Client: I'd like to start with a tryptophan. It sits on a helical, mostly greasy face of MobC, a plasmid mobilization relaxosome protein from Eubacteriales, and my 80-residue minibinder crowds several side chains around it. These are the sequences.

Target, MobC: MYRTKKITVRLTDKEYAKLRKMSETSGLKMEPVIRKLLVGYEIRPRPNATYIKLIKELSAVGNNLNQIAHLANATGKITEDQWKKTHQLLEKIWDFCAYEL

Starting binder: MTLKELFDKALDIAENSKNPTEAVNALGIAYMAILLLIAEDKESKEKILKKLEEIKEKAKKEGNSTKLVEEAIELVKEKL

Predicted starting complex, target first:
Amino acid sequence: MYRTKKITVRLTDKEYAKLRKMSETSGLKMEPVIRKLLVGYEIRPRPNATYIKLIKELSAVGNNLNQIAHLANATGKITEDQWKKTHQLLEKIWDFCAYEL
Amino acid sequence: MTLKELFDKALDIAENSKNPTEAVNALGIAYMAILLLIAEDKESKEKILKKLEEIKEKAKKEGNSTKLVEEAIELVKEKL
């Protein structure tokens, strides 16, 4: 195999330290480490619309939990309606993540 | 324990607890279990670990059990 293509990349201190550690741990020079990562690594496509909807639903649940915490502190209780709605939403999201993704 | 068992236990505690702060913390643990289910990178898992440790400290301050959140922390550490 003949290698004719050259690139130059700038790395942050953190990125360089990670590459150096991989080189030291593997016993490989940095260039072979980079080639091994390229062969084994796949850059994922952008999330589709379904994945974006999931992220929005997770954010909504997080906001609902914050609201429930504030109301519980103010009133000393969680209403049955708040609990049922939150419980059902969490189970729906769990099922989607476990079985649809 | 599995991640599903953690999630189910968290919801059960939240439903049955007579203490609203314990119930809220348990809902938070259930939410973290979902985040851990979908987490794919180390940084996401470390953020989850940090949040679980905050929940643990809150439970201590409130005089509530830390058993479930400690099990959740162990699961995150196994997946790091």

Consultant: That residue is the target's Trp94. In the starting model, the binder's Leu3, Lys4 and Phe7 from helix 1 and Ile34 and Leu37 from helix 2 all rest against it. Further along, the binder's Leu27 reaches the target's Leu65, Trp83 and Thr86, while its Tyr31 sits among Leu58, Val61, Gly62, Leu65 and Leu90 and hydrogen-bonds to the backbone of Leu58. One caution: the structures are computed, and the shifts in binding come from how a structure prediction model scores each variant's interface, so nothing here is measured.

Client: Take E40P first. Glu40 is in a loop of the binder and has no steady contact with the target. Should I expect E40P to leave binding to the target intact, or change it?

Consultant: Leave it intact, by prediction; the starting design stays the parent. Pro40 doesn't touch the target either, and the one difference nearby is that the binder's Leu37 loses its contact with Ala98. A loop residue facing away from the target probably has little direct say in binding.

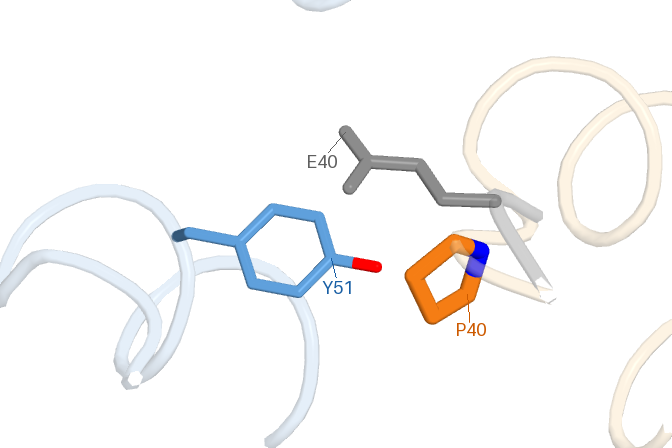
Close-up of E40P near the target's Tyr51, with the old side chain in gray, the new one in orange and the target's residues in blue. Dashes in these pictures mark polar contacts in a single prediction; the text counts only contacts that most of the models share.

Client: Next, a pair: A14S on helix 1 and P20A at the start of helix 2. Ala14 only grazes the target's Trp83, and Pro20 rests on Gly76. What is the net effect on binding when the parent takes both?

Consultant: A net gain in predicted binding, so this variant becomes the parent. Ser14 lies lightly against Trp83 and His87, and Ala20 shifts to Lys77. A small polar group may suit the spot between those two rings, but the substitutions come together and the contacts change little, so neither can claim the gain.

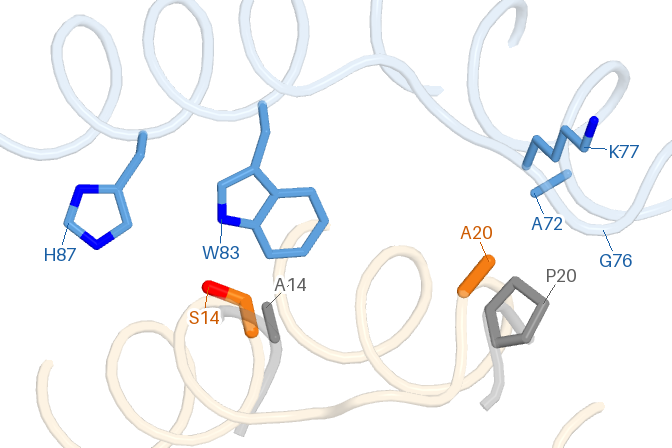
Close-up of A14S and P20A, with the target's Ala72, Gly76, Lys77, Trp83 and His87.

Client: Now G28V with A30N, both on helix 2. Gly28 brushes the target's Leu65 and Ala30 brushes Leu90. Does this variant bind the target more tightly than the parent does?

Consultant: No, less tightly, according to the model, and the parent stands. Val28 still only brushes Leu65, while Asn30 settles more fully on Leu90. Placing a polar amide against a greasy leucine is a plausible cost, though the pair doesn't show which substitution does the harm.

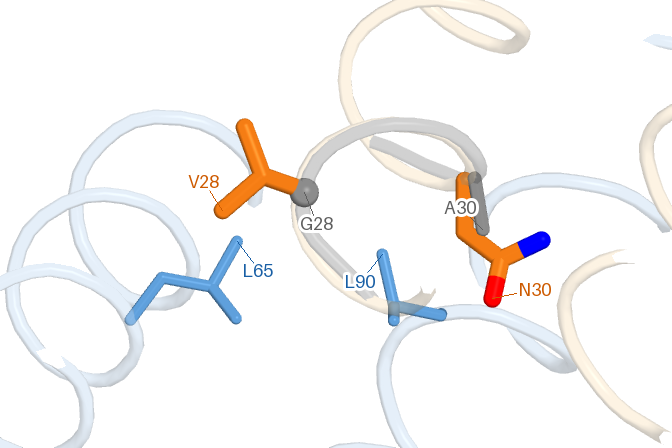
Close-up of G28V and A30N, with the target's Leu65 and Leu90.

Client: Back to helix 1, with S14Y alone. Ser14 makes light contact with Trp83 and His87. Should I expect S14Y to leave binding intact, or change it?

Consultant: Change it, and much for the worse, by prediction; the parent is kept. The model no longer places the binder reliably, so there are no new contacts to interpret. Tyrosine is far bulkier than serine, and the likely problem is a lack of room.

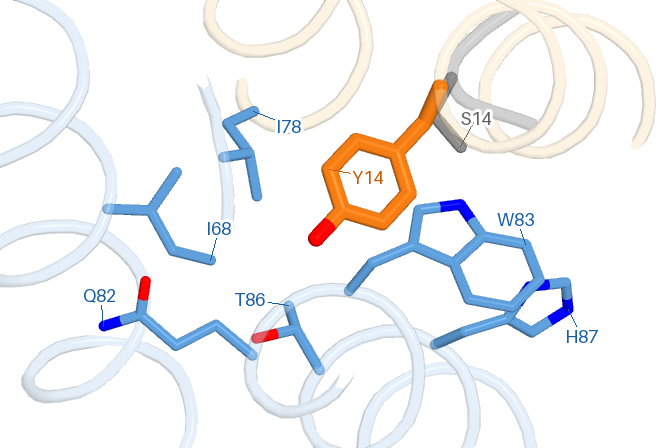
Close-up of S14Y, with the target's Ile68, Ile78, Gln82, Trp83, Thr86 and His87.

Client: Then F7L together with V24Y. Phe7, on helix 1, lies against the target's Leu90, Glu91 and Trp94; Val24, on helix 2, lies against Ile68, Ala69 and Ile78. What is the net effect on binding?

Consultant: A large net loss in predicted binding, and the parent carries on. Again the model finds no trustworthy placement. One substitution removes an aromatic ring and the other adds one, so either could be to blame, and the contacts can't settle it.

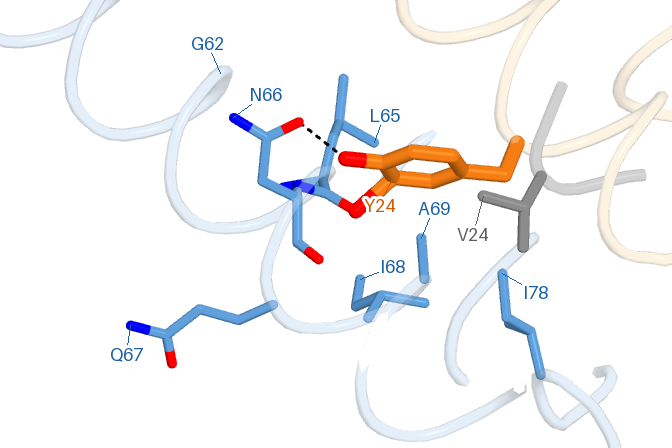
Close-up of V24Y, with the target's Gly62, Leu65, Asn66, Gln67, Ile68, Ala69 and Ile78.

Client: What about A23F? Ala23 is on helix 2, with no steady contact of its own. Does the A23F variant bind the target more tightly than the parent does?

Consultant: No, less tightly, the model suggests, so the parent is unchanged. Phe23 does reach Ile68, Ile78 and Trp83, and Ser14 gains a hydrogen bond to His87. In exchange, Ala20 loses Lys77, Val24 loses Ile68 and Leu27 loses Trp83. The large ring probably displaces neighbors that already fit.

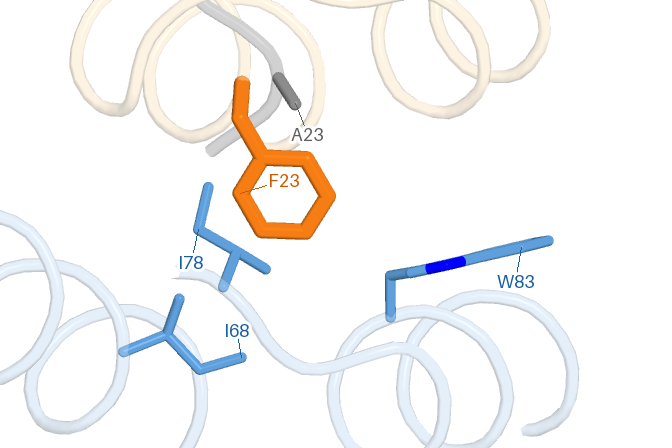
Close-up of A23F, with the target's Ile68, Ile78 and Trp83.

Client: Same position, same parent, but A23T. Should I expect it to leave binding intact, or change it?

Consultant: Change it, for the better, by prediction, and A23T joins the parent. Thr23 touches Ile78, and Leu27 adds a contact with Leu90, while Phe7 gives up Glu91. Threonine likely offers enough bulk to reach the isoleucine without crowding its neighbors.

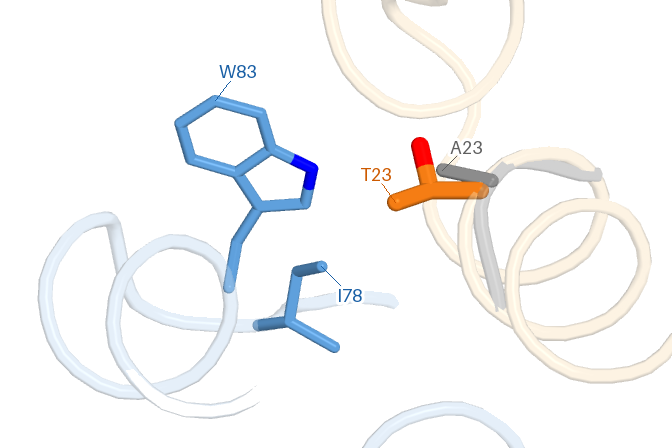
Close-up of A23T, with the target's Ile78 and Trp83.

Client: Near the end of helix 2, consider L37F. Leu37 sits on Trp94 and Cys97. What is the net effect on binding when the parent is altered this way?

Consultant: No net effect to speak of in the prediction; the parent keeps its leucine. Phe37 holds Trp94 and Cys97 and adds Ala98, but Ile34 loses its contact with Trp94. Both side chains are hydrophobic, and the gain and loss plausibly cancel.

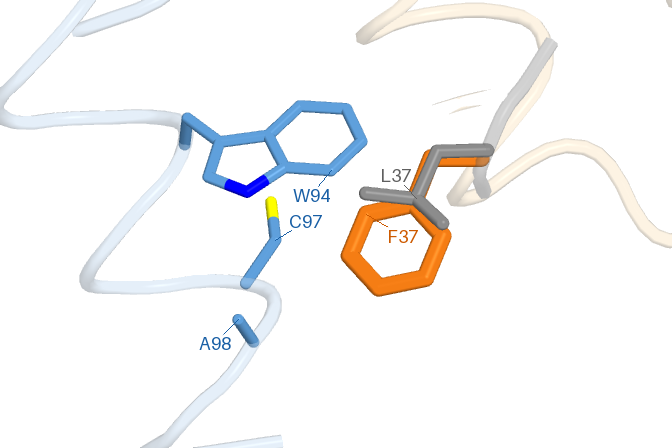
Close-up of L37F, with the target's Trp94, Cys97 and Ala98.

Client: And L27A? In this parent, Leu27 on helix 2 spans Leu65, Trp83, Thr86 and Leu90. Does the variant bind more tightly than the parent does?

Consultant: No, less tightly, as predicted, and the parent remains. Ala27 keeps only Trp83. Ser14 also loses its hydrogen bonds to Trp83, though it still lies against the ring. The shorter side chain probably leaves greasy surface uncovered.

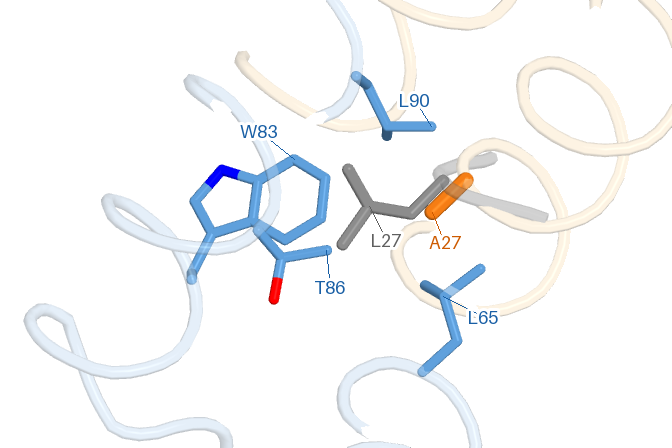
Close-up of L27A, with the target's Leu65, Trp83, Thr86 and Leu90.

Client: Now three at once: E15K on helix 1, G28W on helix 2 and E40P in the loop. Glu15 lies on Trp83, Gly28 grazes Leu65, and Glu40 touches nothing steadily. Should I expect binding to stay intact, or change?

Consultant: Change, for the better, by prediction, and all three enter the parent. Lys15 stays on Trp83, Trp28 covers Leu65 and Asn66, and Pro40 remains clear of the target. Phe7 regains Glu91, while Leu3 lets go of Trp94. The broad new ring at 28 is the clearest added contact, but the trio doesn't prove it is the cause.

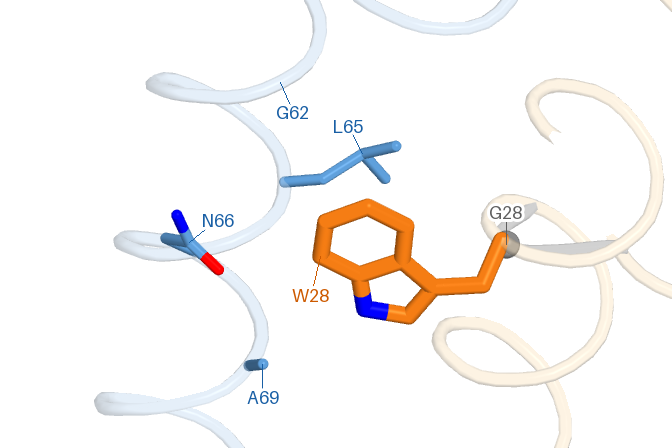
Close-up of G28W, with the target's Gly62, Leu65, Asn66 and Ala69.

Client: Next, Y31V on helix 2 with K58A on helix 3. Tyr31 still has the contacts you described at the outset, and Lys58 hydrogen-bonds to the target's Asn73. What is the net effect on binding?

Consultant: A net loss in predicted binding; the parent holds. Val31 only grazes Val61, Leu65 and Leu90, with no hydrogen bond to Leu58, and Ala58 loses Asn73 altogether. Trp28 also slips off Asn66. Both substitutions shed size and polar contact, so the loss may be shared.

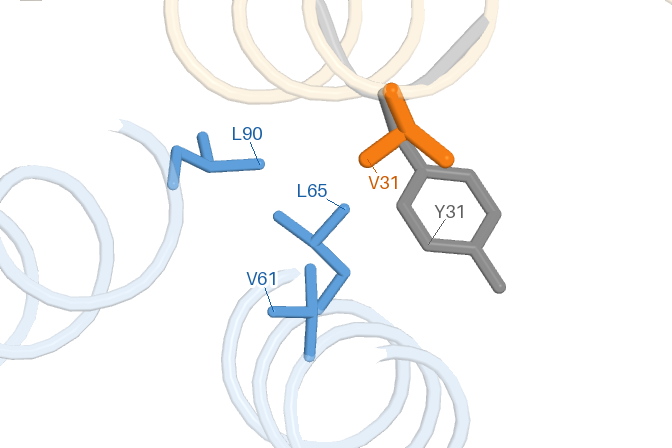
Close-up of Y31V, with the target's Val61, Leu65 and Leu90.

Client: Consider A30E by itself. Ala30 only brushes Leu90. Does the A30E variant bind the target more tightly than the parent does?

Consultant: No, less tightly, in the model's estimate, so alanine stays in the parent. Glu30 makes fuller contact with Leu90, yet that doesn't help. A charged group against a hydrophobic leucine is a likely mismatch.

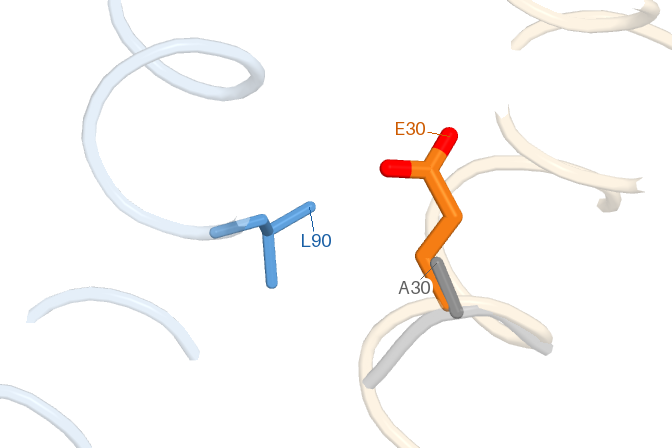
Close-up of A30E, with the target's Leu90.

Client: V24Y again, this time with A33V, also on helix 2. In the current parent Val24 touches Ala69, and Ala33 grazes Trp94. Should I expect this to leave binding intact, or change it?

Consultant: Change it, for the worse, by prediction, and the parent is retained. Tyr24 spreads over Leu65, Ile68 and Ala69, while Val33 still just grazes Trp94. Leu11 gains Leu90, but Phe7 loses Glu91, Trp28 loses Asn66 and Leu37 loses Cys97. The extra bulk may disturb the surrounding fit, though the pair leaves open which residue does it.

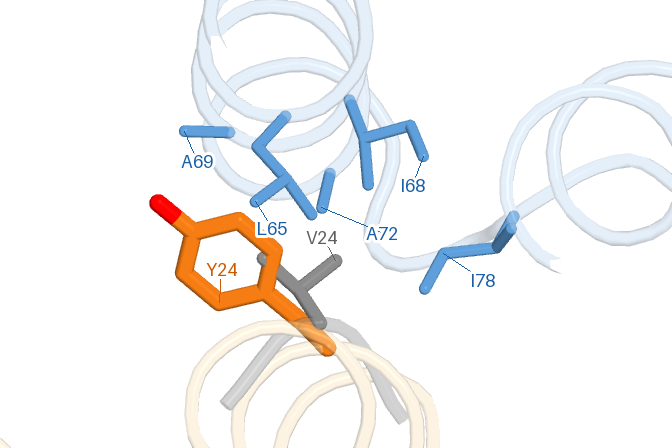
Close-up of V24Y, with the target's Leu65, Ile68, Ala69, Ala72 and Ile78.

Client: Another trio: S14F on helix 1, A20G on helix 2 and E62D on helix 3. Ser14 hydrogen-bonds to Trp83 through both its backbone and its side chain, Ala20 rests on Lys77 and Ile78, and Glu62 grazes Asn73. What is the net effect?

Consultant: A large net loss in predicted binding, leaving the parent in place. Phe14 lies against Ile78 and Trp83 but has neither hydrogen bond. Gly20 only grazes Ala72 and Gly76, and Asp62 touches nothing steadily. Leu27 also loses Trp83. Phenylalanine's size and lack of a polar group are a plausible part of the problem, but the three can't be separated.

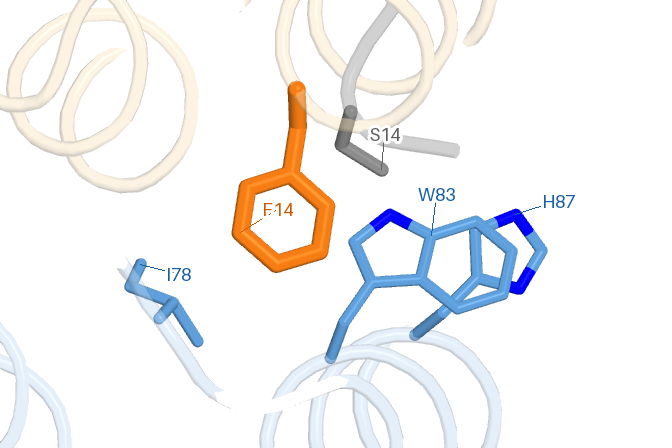
Close-up of S14F, with the target's Ile78, Trp83 and His87.

Client: And T21D, Y31Q and L37F together, all on helix 2? Thr21 grazes Asn73, Tyr31 has its full set of contacts, and Leu37 sits on Trp94, Cys97 and Ala98. Does this variant bind more tightly than the parent does?

Consultant: No, far less tightly, by prediction, and the parent is untouched. Gln31 keeps the hydrogen bond to the backbone of Leu58 but packs only on Val61 and Leu65. Asp21 grazes Ala72 and Asn73, and Phe37 holds the same three residues as leucine. The missing aromatic ring at 31 is a likely contributor, though not an isolated one.

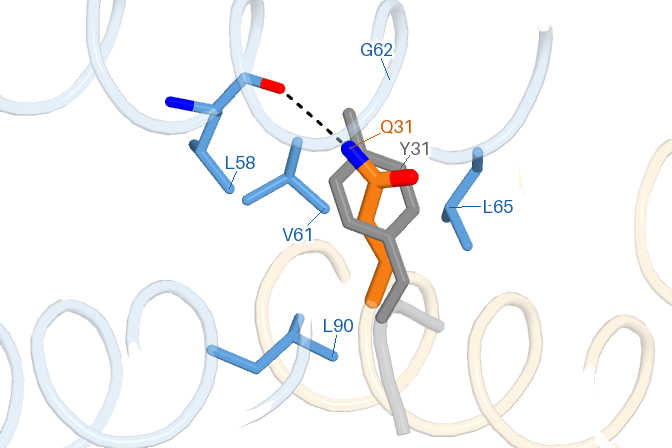
Close-up of Y31Q, with the target's Leu58, Val61, Gly62, Leu65 and Leu90.

Client: Now F7T on helix 1. Phe7 covers Leu90, Glu91 and Trp94. Should I expect F7T to leave binding intact, or change it?

Consultant: Change it, much for the worse, by prediction; the parent keeps Phe7. Thr7 holds only Trp94, and Leu3 moving back onto that ring doesn't make up the difference. Threonine is smaller and more polar, probably a poor replacement for an aromatic ring here.

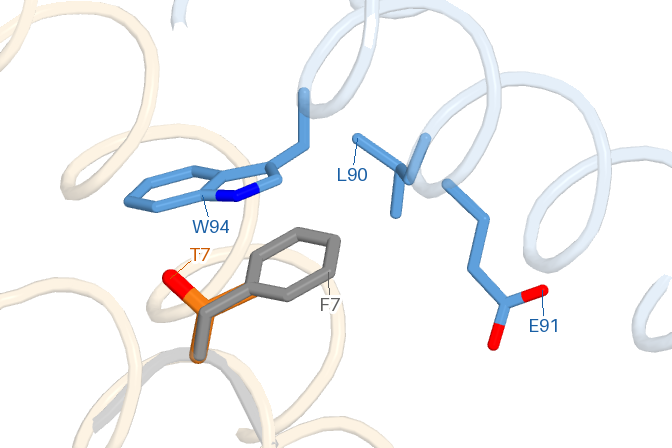
Close-up of F7T, with the target's Leu90, Glu91 and Trp94.

Client: So which design comes out ahead overall?

Consultant: The parent that carries A14S, E15K, P20A, A23T, G28W and E40P. Its predicted binding is far better than the starting design's, and its modelled interface is confident.

Best design: MTLKELFDKALDISKNSKNATETVNALWIAYMAILLLIAPDKESKEKILKKLEEIKEKAKKEGNSTKLVEEAIELVKEKL

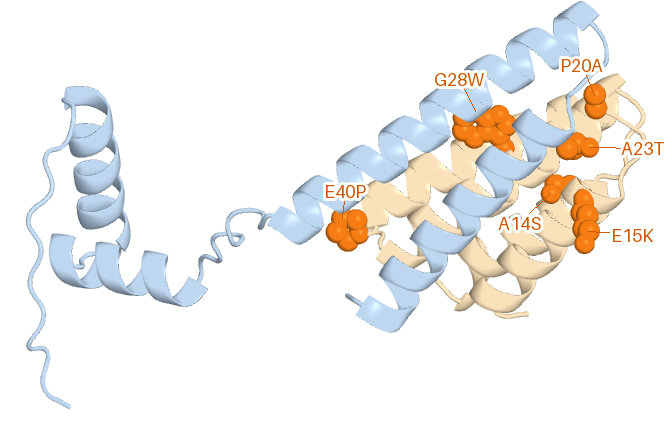
The whole complex, with the target in pale blue, the binder in pale orange and the side chains that differ from the start as orange spheres.

Client: What does this target want from a binder, then?

Consultant: The predictions favor a hydrophobic core with a few well-placed polar contacts. At 7, they favor keeping phenylalanine over Leu90, Glu91 and Trp94. At 27, leucine is favored over alanine. At 31, tyrosine looks best: valine and glutamine both appear in weaker variants, and glutamine's hydrogen bond doesn't rescue its variant, though other substitutions come along each time. At 37, leucine and phenylalanine look interchangeable when swapped alone.

Size matters around Trp83 and Ile78. Position 14 favors a small residue, with serine in the best design and tyrosine strongly disfavored. Position 23 favors threonine over alanine, and alanine over phenylalanine. Tryptophan at 28 and lysine at 15 belong to a favorable set, but their separate shares are unknown. Lysine at 58, with its hydrogen bond to Asn73, seems worth keeping on similarly incomplete evidence.

As for what to avoid, the predictions disfavor glutamate at 30, against Leu90, and asparagine there is suspect too. Tyrosine at 24 appears only in weaker variants, never alone. More contact isn't automatically better: several bulky or polar residues touch more of the target and still score as weaker binders.